# A helical minibinder on the sheet of a DUF1934 protein

The surface this binder covers is made mostly of β-strands, with glycine-rich stretches, patches of aromatic and aliphatic side chains, and scattered aspartates. It belongs to a DUF1934 domain-containing protein from Bacillota, possibly a single domain of that protein.

Target sequence: MAEHVQITVRSTSRFGGQEDQLIFRGTGTLEKLPEGWHLRYEAANEADGSAIVSDVKLETATHRAVVINEADSGGYGLLLDPKTPTATRIDGGDGGSLTLNVVTQEVAWQLSRQGHGFITLAYTLLIGTQPLSVLRVELTLTKEENRT

Starting binder, with 74 residues and three helices: MTPEERKRAIEGLARAIPRMIAFIRENVHDGELNAFPSRAEAYMDYKLENDGYSESTLKALAVIYFALKVILGL

Predicted complex (target, then binder):
Amino acid sequence: MAEHVQITVRSTSRFGGQEDQLIFRGTGTLEKLPEGWHLRYEAANEADGSAIVSDVKLETATHRAVVINEADSGGYGLLLDPKTPTATRIDGGDGGSLTLNVVTQEVAWQLSRQGHGFITLAYTLLIGTQPLSVLRVELTLTKEENRT
Amino acid sequence: MTPEERKRAIEGLARAIPRMIAFIRENVHDGELNAFPSRAEAYMDYKLENDGYSESTLKALAVIYFALKVILGL
């Protein structure tokens, strides 16, 4: 049974010594599954209104997350596994593509079936062995009371 | 989207993409990563020159911009 939720996403990133913070707000659905949790949401960047659709699956047995992020102009997937590096392909269309390695520092959550809680995702994107950006993404969920 | 709105969007992306590429180049020494920003910039220039402020140009630049945002963690 899926619960309708309000979402705030606070994403802090560091690239080349510069730190940026983005805040997205939106709504989605949270469902408890035998294998973990499934969150799907749509949110808009508080500063410029740009939208993202995100699908997040949290796996209890492995403590990893599968994240698929989509925007109007493209998408990418992340396998966040604290035990081993993974990879993602970033598609620039006819401008080319880039494969990034993903090293995961943290996947943590505390969620209720009533639609309250938080998710923390911390990871580093690398090209080869060179770190590019370090990210900490914190999602806060509250039950949505008015969903008509 | 109106043609006027599309032109403004393309002009905005055409300003933002070189700035993002310059920032990447200042902070990354790996030749493989630098090849991607160079290809992306060349393709942007090609689309502007050959397709102008078309929907095709907007889509190409938006895809490039999205990829650069992912690299920068934005």

All structures here are predictions, and effects on binding come from scoring the modelled interfaces rather than from experiment. Mutations are always in the binder, and each variant is compared with its parent, the best design so far.

## Helix 3 and its neighbours

F66→K/A67→N is predicted to impair binding. In the parent, the F66 ring lies across target A71, S73, G74, G75 and Y76, while A67 only grazes target I90, D91 and G92. Glycines leave the backbone exposed, offering a flat bed that probably suits a ring better than a charged chain. The variant has no reliable pose, so its contacts are unknown.

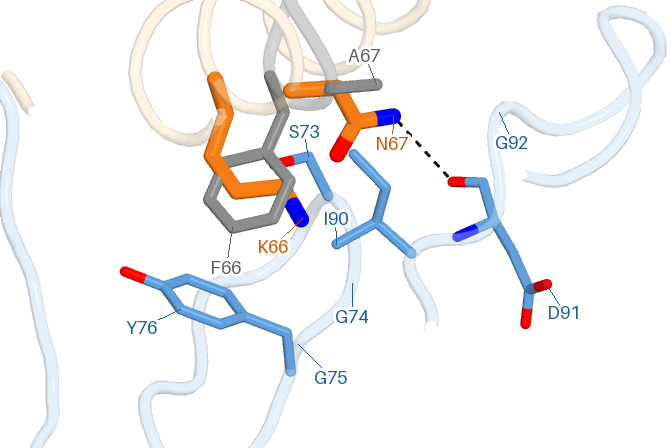
F66→K/A67→N beside target S73 to Y76 and I90 to G92, with old side chains gray, new ones orange and target residues blue. Dashes in these pictures mark polar contacts in a single prediction; the description keeps to bonds found in a majority of the models.

With N27→F/K69→E, predicted binding is reduced. N27, on helix 1, rests against target F15 and G16, and K69 has no lasting target contact. A ring at 27 might crowd this corner, but the model cannot place the variant with confidence, and the charge reversal could also matter.

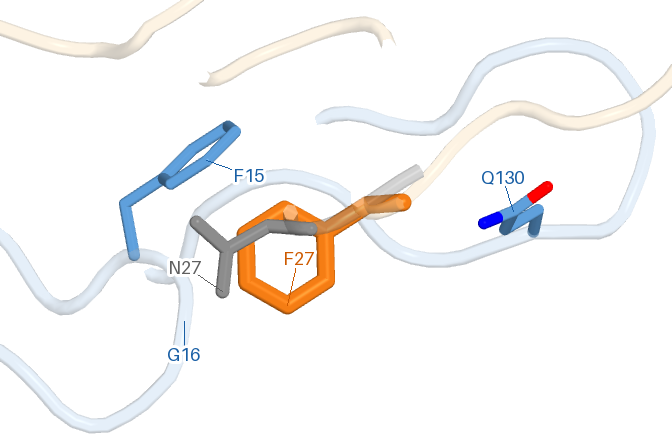
N27→F near target F15, G16 and Q130.

A40→V/A67→L is inferior by the score. Both alanines are marginal contacts, A40 on helix 2 by target G95 and A67 by target I90 to G92. Light contact need not mean spare room, and larger side chains may hold the helices off the strands. No dependable pose is available to check this.

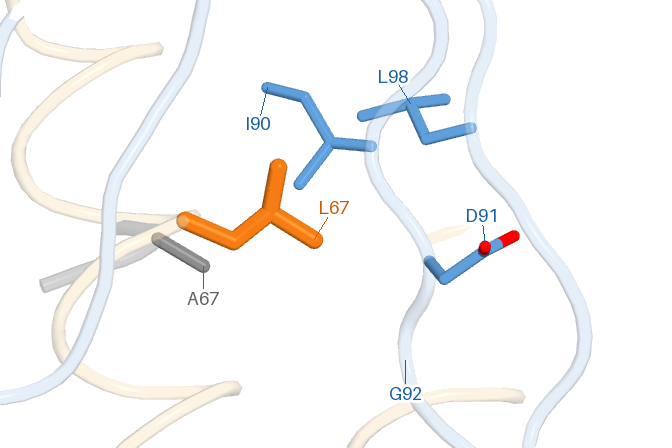
A67→L with target I90, D91, G92 and L98.

For A67→Q/V70→M, the predicted effect is strongly negative. Position 67 again grows, and V70, which sits against target Y76 and I90, becomes longer and more flexible. Crowding is plausible, though the binder's placement is too uncertain to show it.

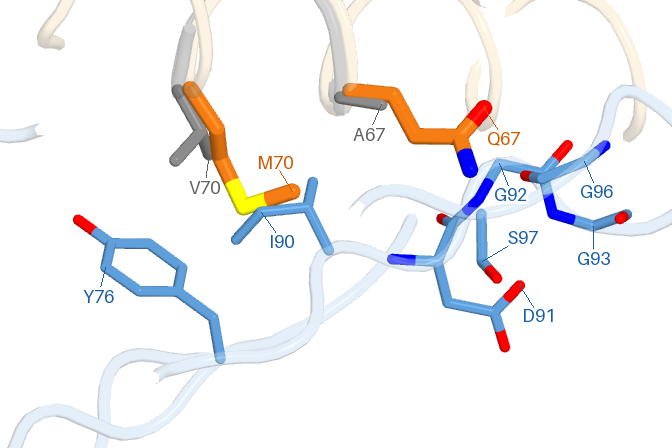
A67→Q/V70→M overlaid on the parent's pose, near target Y76, I90 and D91.

I24→V/A62→L is far less likely to bind, by the model. I24, on helix 1, just reaches target F15, and A62 hydrogen-bonds to target S73 through its backbone. Leucine retains that backbone group, but its bulk could prevent so close an approach. No convincing complex emerges.

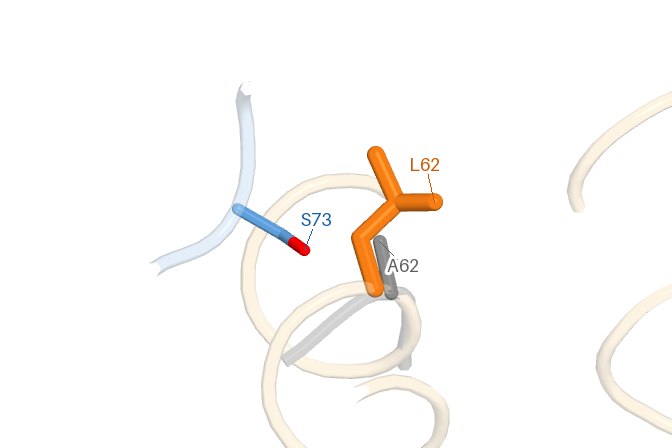
A62→L next to target S73.

## Around target F15 and along helix 2

Predicted binding falls with V28→I/L72→A. Both V28, in the loop after helix 1, and L72, on helix 3, lean on target F15, and V28 also meets target L132. Alanine probably leaves the ring less well covered, although the pose is unresolved and the larger isoleucine may contribute.

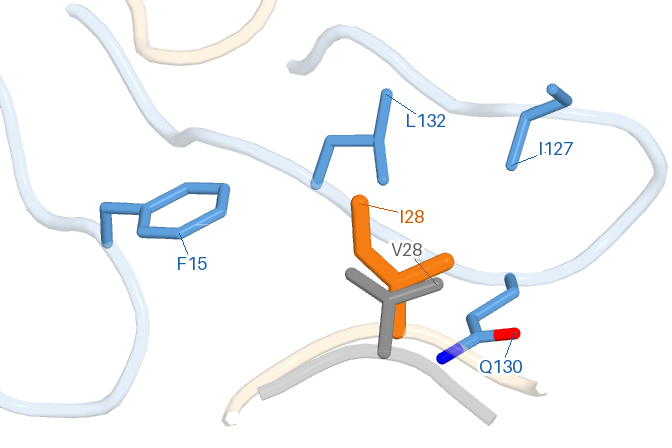
V28→I among target F15, I127, Q130 and L132.

The predicted effect of I24→V/K69→Q/L72→I is negative. I24 and L72, both beside target F15, stay hydrophobic but change shape, while K69 loses its charge. Shape may therefore matter around this ring, but without a trustworthy pose the causes cannot be separated.

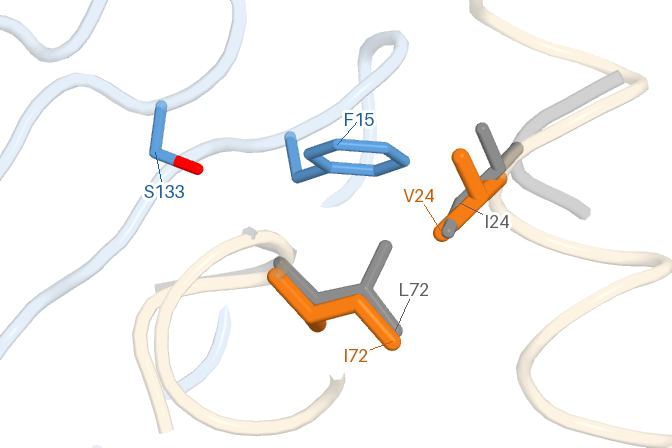
L72→I and I24→V with target F15 and S133.

F36→L/R39→S/G73→Q is predicted to impair binding severely. On the parent's helix 2, F36 covers target G92, G96, S97 and L98, and R39 hydrogen-bonds to the backbone of target S97. Near the binder's C terminus, the G73 backbone bonds to target S13. Less coverage, shorter reach and a stiffer backbone could each explain why the model settles on no pose.

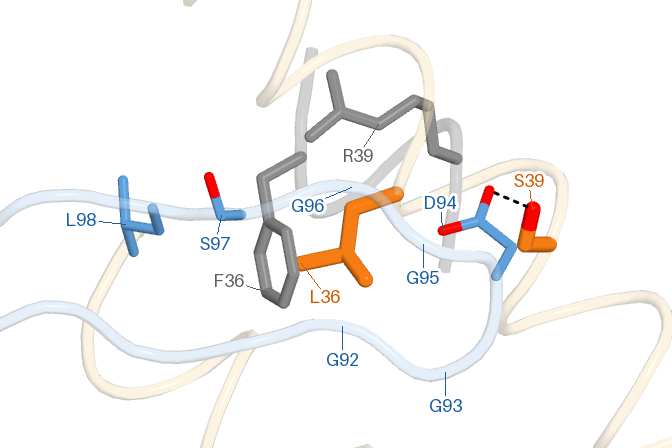
F36→L and R39→S along target G92 to L98.

N27→D/L72→E is much inferior by the score. Both positions touch target F15 in the parent, and both become acidic. Carboxylates are costly to bury against a nonpolar ring, a likely explanation even though no reliable structure supports it.

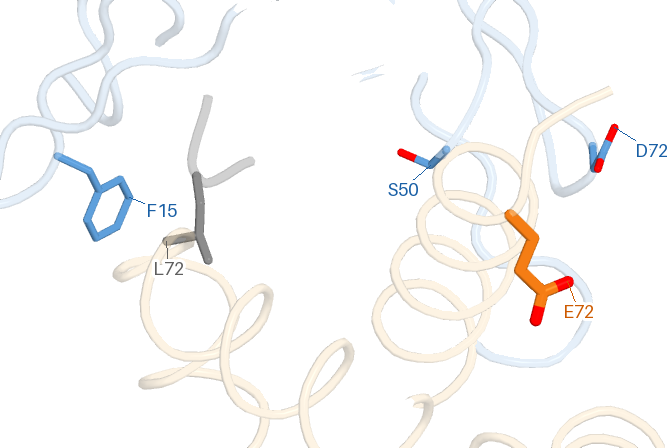
L72→E overlaid on the parent's pose, with target F15, S50 and D72.

V28→F/L74→K is less likely to bind, by the model. A ring may be too large for the place V28 occupies against target F15 and L132. The terminal L74 rests on target D20, so lysine could in principle form a salt bridge, but the pose is too doubtful to establish one.

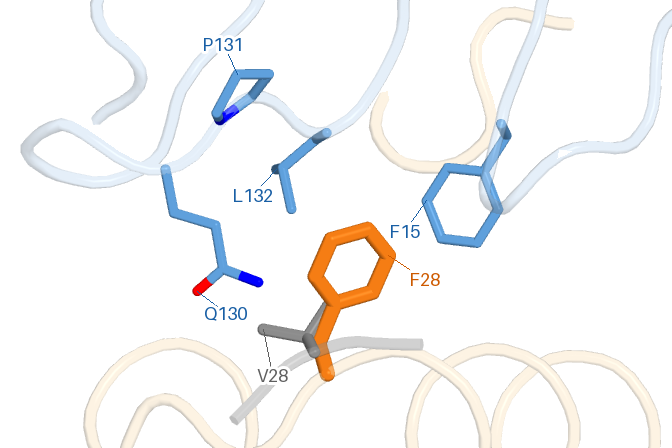
V28→F with target F15, Q130, P131 and L132.

## The central patches and their polar rim

With L33→K/F66→H/V70→L, predicted binding is sharply reduced. Lysine brings charge to where L33, on helix 2, meets target L98, I127 and L132. F66 and V70, which share target Y76, become more polar and bulkier, respectively. Disturbing both nonpolar patches probably accounts for the loss, though the new contacts cannot be determined.

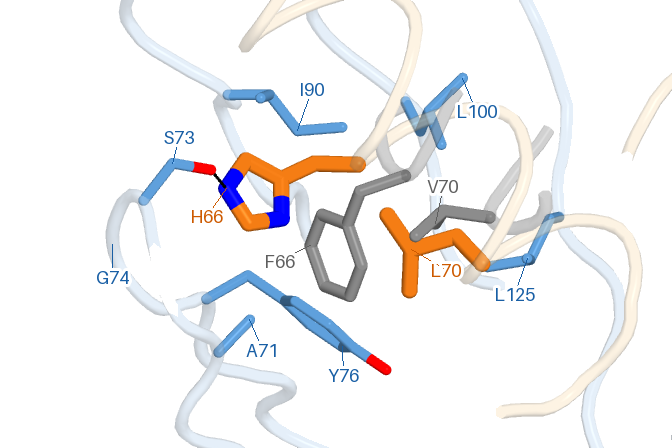
F66→H and V70→L near target A71, G74, Y76 and I90.

F23→R/D30→T is superior by the score and becomes the parent. F23, on helix 1, lies against target F15 and Q18. Arginine gives up F15, keeps Q18 and forms a salt bridge with target D20. In the loop, D30 touches target I127 and bonds through its backbone to target Q130, whereas T30 simply rests against Q130. The charge pair is an attractive explanation, but neither mutation is tested alone.

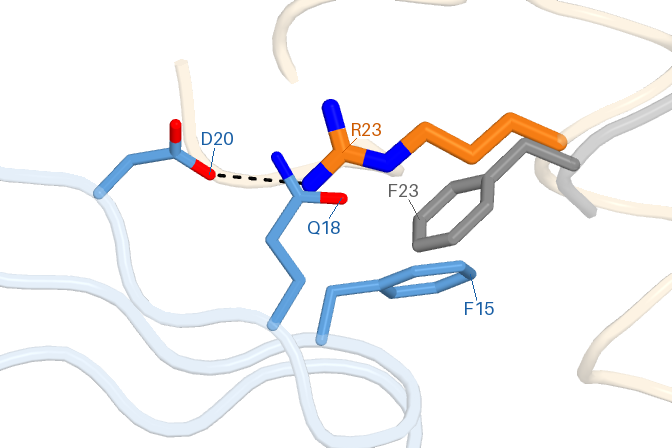
F23→R with target F15, Q18 and D20.

The predicted effect of I24→V/F66→H is negative. V24 brushes target F15 much as I24 does. H66, however, keeps only target Y76, losing target A71, G74 and G75. Elsewhere, binder I71 gains target F15 and binder R23 leaves target Q18. The shrunken footprint at 66 suggests that this flat patch prefers the larger, less polar ring.

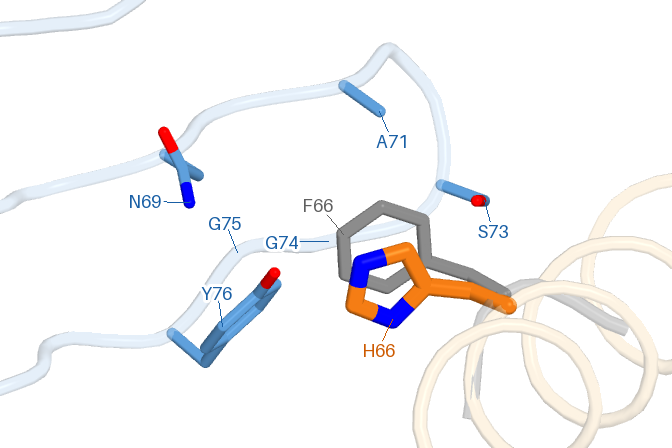
F66→H beside target N69, A71 and S73 to Y76.

V63→R/V70→I is predicted to improve binding, and both mutations are carried forward. On helix 3, R63 keeps valine's contact with target G92 and adds a salt bridge to target D91 and a hydrogen bond to its backbone. I70 retains target Y76 and I90, perhaps because it preserves the β-branching that methionine and leucine lack. Binder R39 gains target G95 and G96, binder I64 gains target G95, and binder F36 loses target G92. The pairing with D91 is the most visible likely cause.

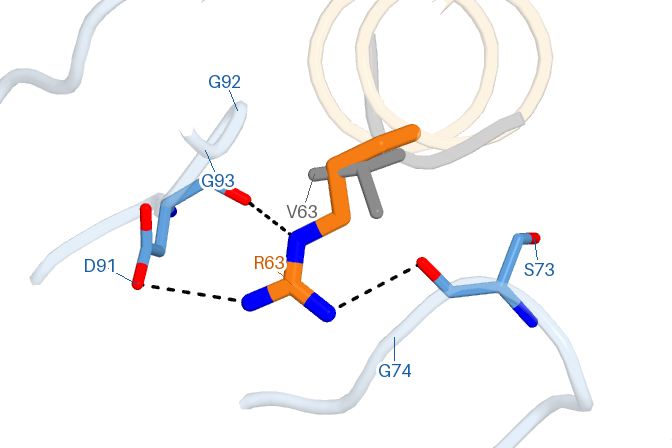
V63→R with target S73, G74 and D91 to G93.

## Helix 1 and the edges of the interface

With R15→E/T30→N/L72→M, predicted binding is improved, giving a new parent. Binder position 15 makes no steady contact with either side chain, and position 30 goes from grazing target I127 and Q130 to grazing only Q130. M72 keeps leucine's contact with target F15, and its long nonpolar chain may adapt to the ring. Binder I24 now packs on that ring while binder N27 leaves it, and the backbone of binder I71 bonds to target S133. Binder R23 trades its salt bridge with target D20 for a hydrogen bond to the target F15 backbone, so that bridge appears dispensable.

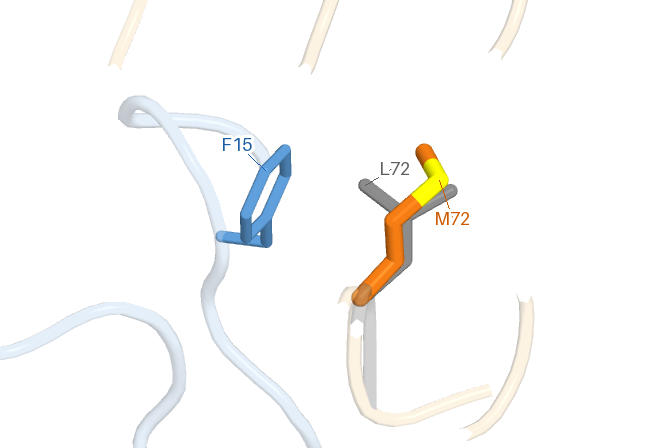
L72→M beside target F15.

R19→E/P37→L is more likely to bind, by the model, and is kept. Neither position touches the target steadily, before or after. Binder N27 and V28 gain packing on target F15, and V28 on target Q130. Backbone hydrogen bonds are lost from binder N27 and H29 to target Q130, and from binder A40 to target G95. Replacing a proline may regularise helix 2, but the contacts do not explain the gain.

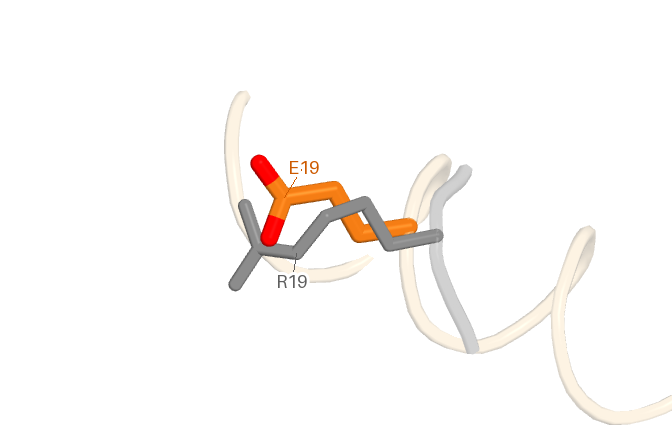
R19→E, with no target residue close enough to be drawn.

## The interface as a whole

The best design carries R15→E/R19→E/F23→R/D30→N/P37→L/V63→R/V70→I/L72→M. It is far superior to the start by the score, and its interface is modelled with confidence.

Final binder: MTPEERKRAIEGLAEAIPEMIARIRENVHNGELNAFLSRAEAYMDYKLENDGYSESTLKALARIYFALKIIMGL

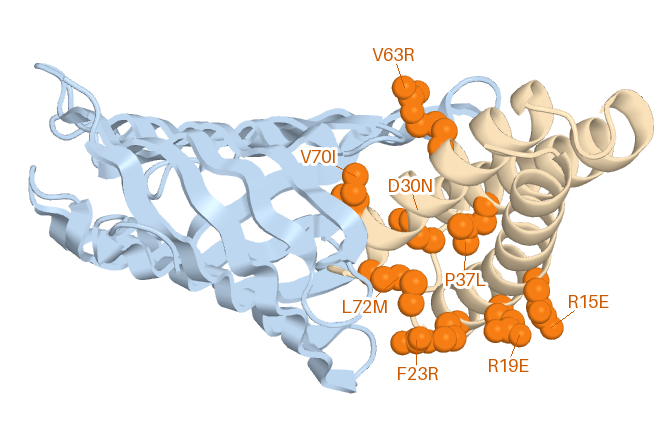
The final complex, with the target pale blue, the binder pale orange and side chains that differ from the start as orange spheres.

Because mutations always come in groups, preferences at single positions remain inferences. The predictions favor phenylalanine at binder 36 and 66, covering the target's glycine-rich strands, and a β-branched hydrophobe at 70 against target Y76 and I90. Around target F15, they favor isoleucine at binder 24, asparagine at 27, valine at 28 and methionine or leucine at 72.

At the rim, the models favor arginine at binder 63 for target D91 and at 23 near target Q18 and D20. They also retain binder R39 and Y43 along target D94 and G95, and backbone hydrogen bonds from binder I71 and G73 to target S133 and S13.

The predictions argue against enlarging the alanines at binder 40, 62 and 67, placing rings at 27 or 28, making 66 polar, or putting charge at 27, 33 or 72, where the binder faces nonpolar target side chains.